The target is a bacterial 4Fe-4S ferredoxin-type domain-containing protein.

Target sequence: MNSPADKVTIEKKRCKGCELCVIFCPRKRISMSAGLNAYGVRYAVFTDETGEAACNSCGFCYLVCPEVAIEIRK

Starting nanobody (VHH), numbered sequentially along its chain: QVQLQESGGGLVQPGGSLRLSCAASGSTYSPFIMGWYRQDPGKGRELVALINTYGRTLYAGSVKGRFTISRDNAKNTVYLEMSSLKPEDTAVYYCNAYILYPSGRLEEFWGQGTQVTVSS

All structures and binding effects described here were inferred by computation rather than observed in experiments.

## Mutant 1: L106S

The binder's L106, in CDR3, rested against I23 and F24 on a target helix. In this binder, L106S was predicted to reduce binding, so leucine stayed. No reliable bound arrangement emerged. Serine is small and polar, and probably could not cover these two hydrophobic side chains.

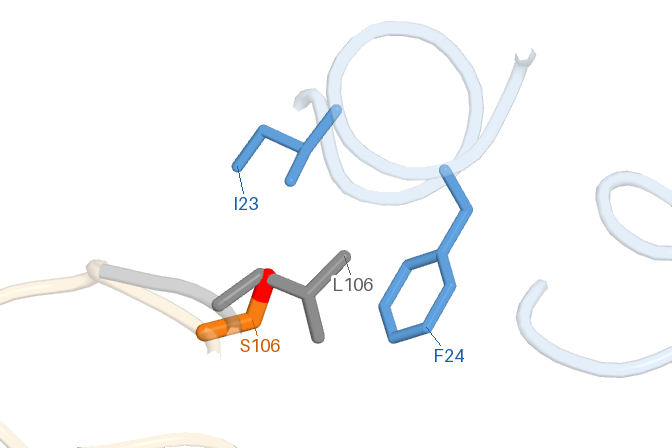
L106S laid onto the earlier design's pose, with the old side chain gray, the new one orange and target I23 and F24 blue. Here and below, any dashes link polar atoms that lie close in one sampled model; the text goes by what most predictions agree on, which may be fewer bonds.

## Mutant 2: L58Y+G104N

The binder's L58, in CDR2, touched only target G59, while G104, in CDR3, grazed target I23. In the L58Y+G104N variant, the predicted hold on the target was stronger, making this the best design so far.

Y58 hydrogen-bonded to the backbone of target S57 and lay against C58, G59, Y62, L63, I72 and K74. N104 settled onto target I23. Elsewhere, the binder's Y59 gained a backbone hydrogen bond to target K74 and its L100 reached F24, while its N52 and Y98 lost packing against L63 and F24, respectively. Tyrosine's broad ring and hydroxyl plausibly helped, but the two replacements' contributions could not be separated.

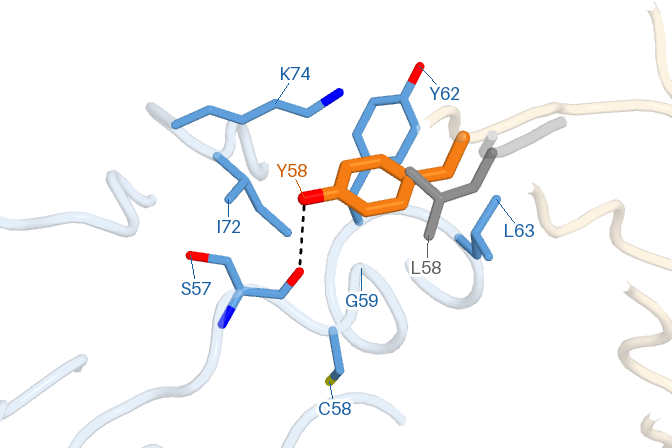
L58Y with target S57, C58, G59, Y62, L63, I72 and K74.

## Mutant 3: L106F

In the best design so far, L106 contacted target F24 alone. Weaker binding was computed for L106F, and it was dropped. Phenylalanine reached both I23 and F24, so the contacts do not explain the loss. Touching more of a target need not mean fitting it better.

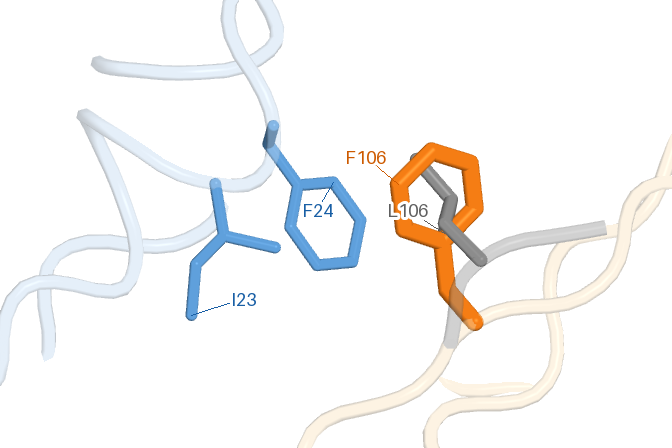
L106F beside target I23 and F24.

## Mutant 4: F32L

The binder's F32, in CDR1, lay against target F24 and V64. Predicted affinity for the F32L variant stayed about the same, and F32 was retained. Leucine kept F24 but let go of V64, suggesting that neither the aromatic ring nor the V64 contact was essential here.

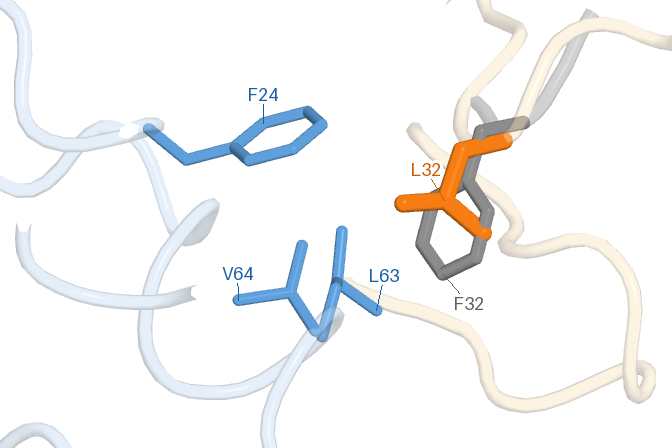
F32L near target F24, L63 and V64.

## Mutant 5: L106M

The binder's L106, resting on target F24, was replaced with methionine. With L106M included, the binder was expected to underperform the best design so far, so leucine remained. Methionine also touched F24. The contacts give no clear reason, though leucine's compact, branched shape may fit better than a flexible chain or a flat ring.

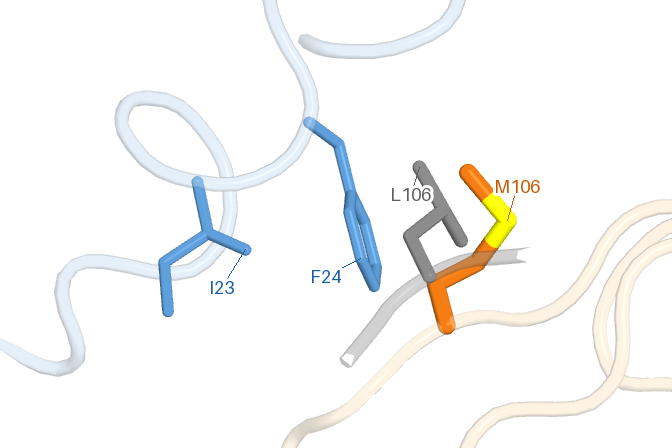
L106M beside target I23 and F24.

## Mutant 6: Y59R

The binder's Y59, in CDR2, used its backbone to hydrogen-bond to target K74. Mutant Y59R roughly preserved predicted binding and was not adopted. Arginine made no lasting contact with the target, which suggests that the bond to K74 contributed little.

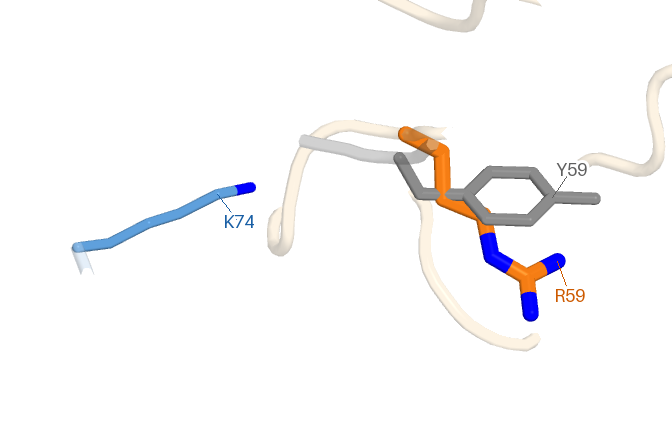
Y59R near target K74.

## Mutant 7: R56T

The binder's R56, in CDR2, hydrogen-bonded to target Y62, including its backbone, and lay along Y62, L63 and V68. In this binder, R56T was predicted to reduce binding sharply, and it was rejected.

Threonine touched only L63, and the binder shifted on the target. Its L50 gained contact with F24, but I33 lost L63, and Y58 lost both the S57 hydrogen bond and the C58 contact. Arginine combines a long packing surface with a hydrogen-bonding tip, and threonine was probably too short to supply either.

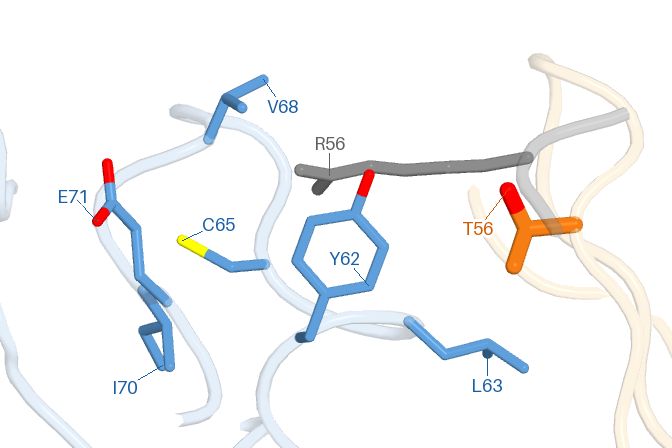
R56T with target Y62, L63, V68 and their neighbors.

## Mutant 8: I33S

The binder's I33, in CDR1, nestled among target F24, F60 and L63. In the I33S variant, the computed hold on the target was far weaker, so isoleucine stayed. The complex could not be modelled with confidence. Serine likely left this hydrophobic cluster unfilled and put a hydroxyl in nonpolar surroundings.

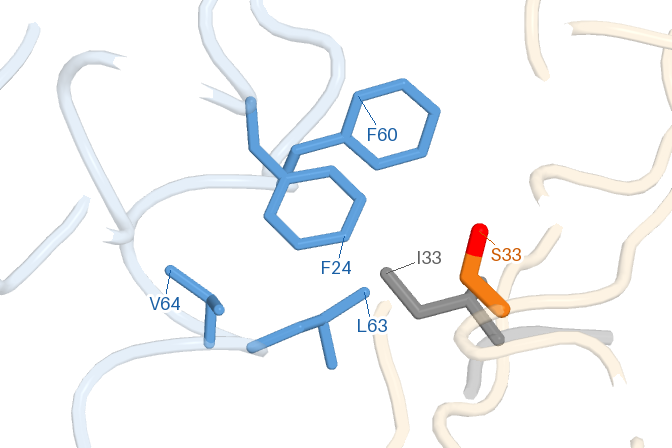
I33S among target F24, F60, L63 and V64.

## Mutant 9: Y58W

The binder's Y58 bonded to the backbone of target S57 and covered C58, G59, Y62, L63, I72 and K74. Weaker binding was computed for Y58W, which was set aside. Tryptophan kept most of the packing but bonded to the backbone of C58 instead, and both it and the binder's Y59 lost touch with K74. Tyrosine's size and hydroxyl placement seemed to suit this surface better.

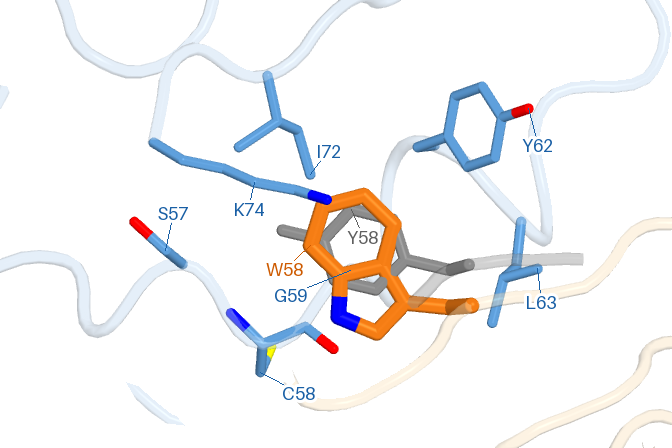
Y58W against target S57, C58, G59, Y62, L63, I72 and K74.

## Mutant 10: N52M

The binder's N52, in CDR2, hydrogen-bonded to the backbone of target L63. Predicted affinity for the N52M variant fell steeply, and asparagine was kept. No dependable complex emerged. Methionine cannot donate a side-chain hydrogen bond, and its extra length may also have crowded the site.

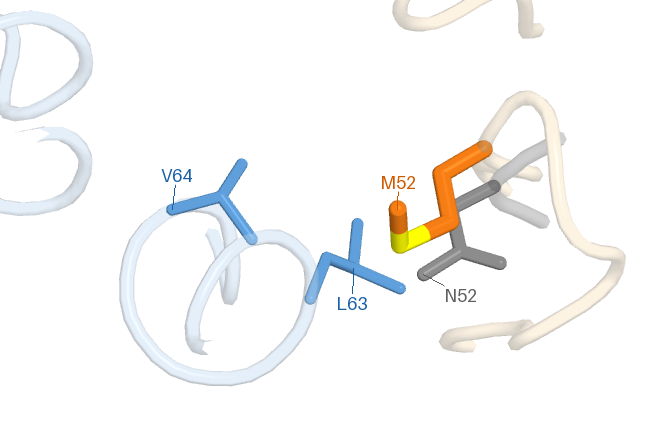
N52M near target L63 and V64.

## Mutant 11: L50Y

The binder's L50, in CDR2, sat against target F60 and L63. With L50Y included, the binder was expected to fall short of the best design so far, so the replacement was discarded. Tyrosine kept only F60. The binder's I33 and L47 picked up target V64 and C58, respectively, while its R56 lost V68. The larger ring may have nudged neighboring residues out of place.

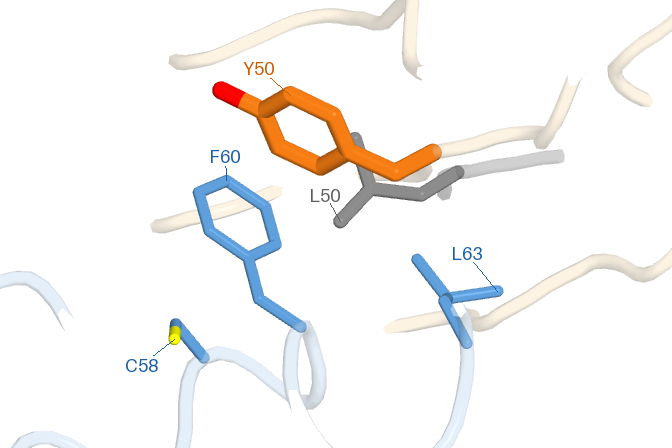
L50Y with target C58, F60 and L63.

## Mutant 12: Y58W+Y59H

The binder's Y58 spanned the patch around target G59 and bonded to S57, while its Y59 bonded to K74. Mutant Y58W+Y59H greatly diminished predicted binding and was not kept.

W58 touched only target C58, G59 and L63, with no hydrogen bond, and H59 made no stable contact. The binder's Y98 regained F24, but I33 lost L63 and L100 lost F24. The drop exceeded that for Y58W alone, so histidine apparently added to the cost, at least beside tryptophan.

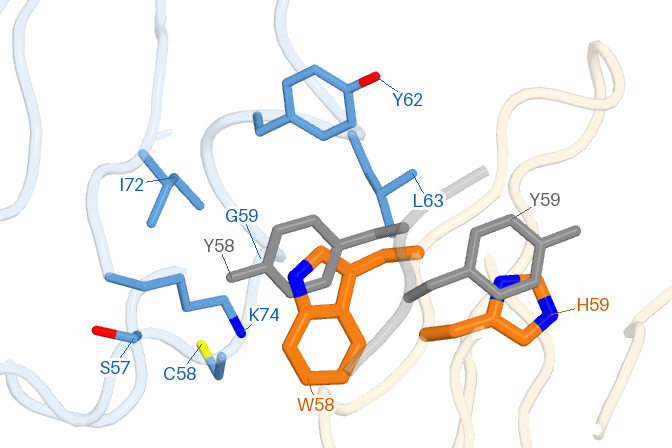
Y58W+Y59H with target S57, C58, G59, Y62, L63, I72 and K74.

## Mutant 13: I33F+R56W

The binder's I33 contacted target F24, F60 and L63, and its R56 lay along Y62, L63 and V68, bonding to Y62. In this binder, I33F+R56W was predicted to reduce binding severely, and both original residues stayed. No convincing bound structure was found. Phenylalanine may have overfilled the cluster, and tryptophan may have failed to reproduce arginine's bonds; either or both could be responsible.

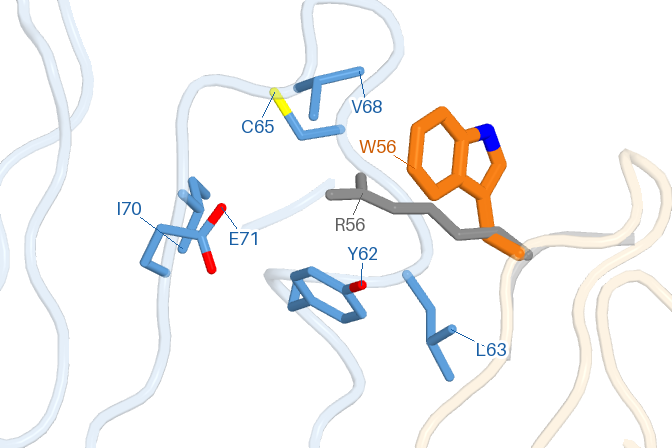
R56W laid onto the earlier design's pose, near target Y62, L63 and V68.

## Mutant 14: Y58N+L106T

The binder's Y58 covered the target surface around G59 and Y62 and bonded to S57, while its L106 touched F24. In the Y58N+L106T variant, the modelled hold on the target was weaker, and the pair was dropped. N58 bonded to the backbone of target C58 but packed only against L63. T106 still touched F24, as the binder's Y98 now did. Both replacements reduced hydrophobic surface, a plausible cause that cannot be pinned on either alone.

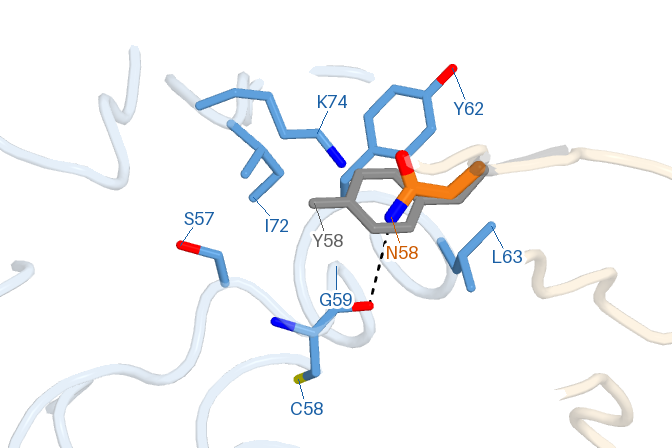
Y58N with target S57, C58, L63 and surrounding residues.

## Mutant 15: Y98P

The binder's Y98, near the start of CDR3, contacted target F60. Tighter binding was computed for Y98P, which joined L58Y+G104N in the best design so far. Proline touched both F24 and F60, and the binder's E108 also reached F60. Proline rings often pack well against aromatic faces, and the constrained backbone may have steadied the loop.

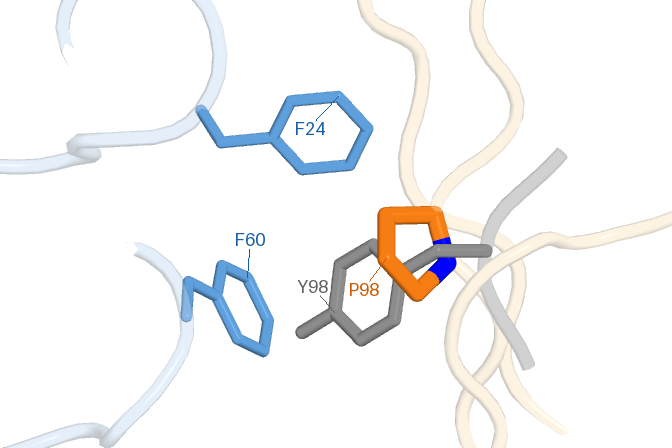
Y98P beside target F24 and F60.

## Mutant 16: R56P

The binder's R56 still bonded to target Y62 and stretched along Y62, L63 and V68. Predicted affinity for the R56P variant went far down, so arginine remained. The binder could not be placed reliably. Like threonine, proline lacks arginine's reach and bonding tip, and it may also have distorted CDR2.

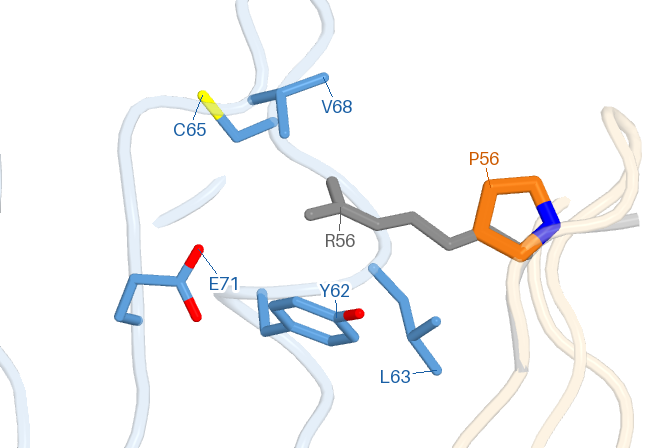
R56P laid onto the earlier design's pose, near target Y62, L63 and V68.

## Mutant 17: F32L

With P98 in place, the binder's F32 touched only target V64. With F32L included, the binder was expected to outbind the best design so far, and the replacement was carried forward. Leucine contacted target F24 instead, while the binder's E108 lost F60. The same replacement had made little difference alongside Y98, so proline may have changed the packing around F24 in leucine's favor.

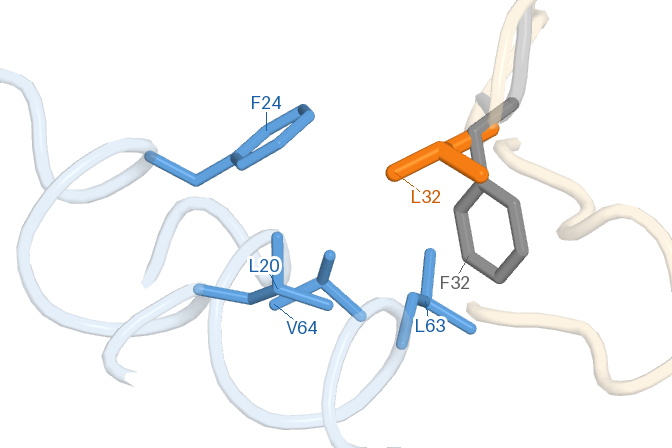
F32L near target L20, F24, L63 and V64.

## Mutant 18: L50I+L100I

The binder's L50 lay against target F60 and L63, and its L100, in CDR3, against F24. Mutant L50I+L100I markedly diminished predicted binding, so both leucines stayed. The isoleucines kept those contacts, with I50 adding target G59 and I100 adding I23, while the binder's N52 lost packing against L63. These changes hardly explain so large a drop. Isoleucine branches closer to the backbone, which may have been awkward at either position.

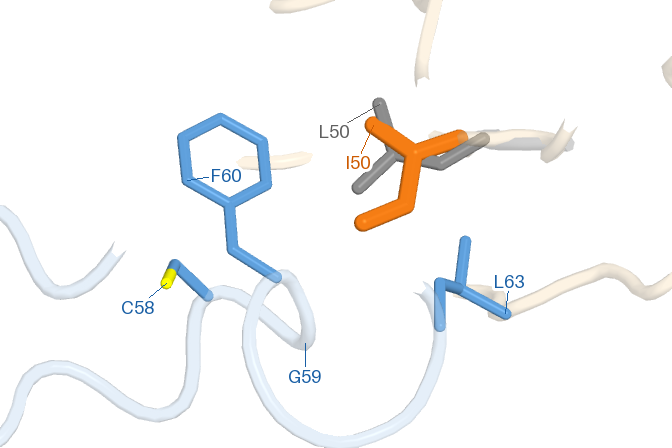
L50I with target C58, G59, F60 and L63.

## Mutant 19: Y58L+N104G

The binder's Y58 bonded to target S57 and covered C58, G59, Y62, L63 and I72, while its N104 rested on I23. In this binder, Y58L+N104G was predicted to reduce binding greatly, and it was rejected. Back at their starting identities, L58 touched only G59 and G104 scarcely reached I23. That lost coverage probably explains the drop, though again the two positions changed together.

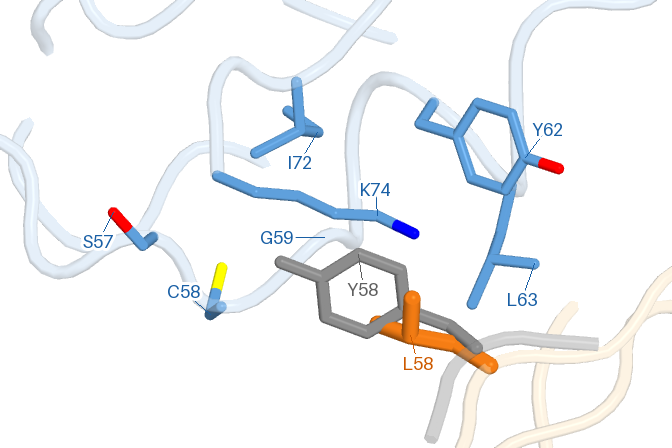
Y58L with target G59 and surrounding S57, C58, Y62, L63, I72 and K74.

## The resulting design

The best design overall carried F32L+L58Y+Y98P+G104N. It was predicted to bind far better than the starting nanobody, with a confidently modelled interface.

Final sequence: QVQLQESGGGLVQPGGSLRLSCAASGSTYSPLIMGWYRQDPGKGRELVALINTYGRTYYAGSVKGRFTISRDNAKNTVYLEMSSLKPEDTAVYYCNAPILYPSNRLEEFWGQGTQVTVSS

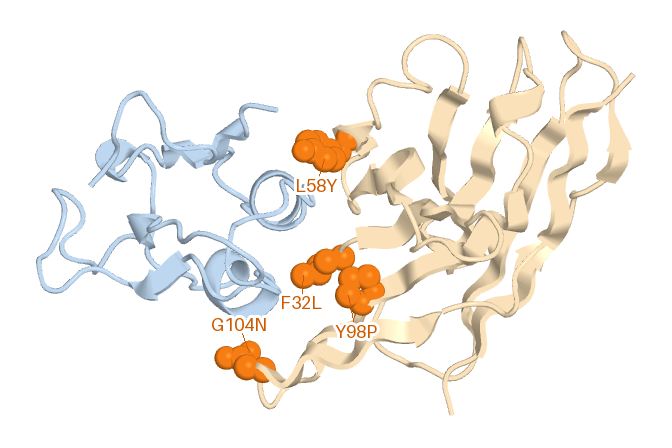
The final complex, with the target pale blue, the binder pale orange and side chains that differ from the start shown as orange spheres.

## What the target wants

The predictions favor closely fitted, nonpolar side chains over the target's helical patch of I23, F24, F60 and L63. On the binder, this meant I33, L50 and L106, supported by P98, L100 and, once proline was present, L32. Shape seemed to matter as much as hydrophobicity, since every replacement tried at position 106 lowered predicted binding.

They also favor CDR2 side chains that combine packing with hydrogen bonds to the target's backbone: a short amide at 52 for L63, a long arginine at 56 for Y62, and tyrosine at 58 for S57 and the surface beside it. N104 added contact with target I23, although its own contribution was never isolated. The binder's position 59 tolerated arginine and seemed less important.

The predictions argue against serine at binder positions 33 or 106, methionine at 52, short side chains at 56, larger rings at 50, 58 or 106, and exchanging both L50 and L100 for isoleucine. They favor preserving the snug hydrophobic fit and the CDR2 hydrogen bonds over simply adding contacts.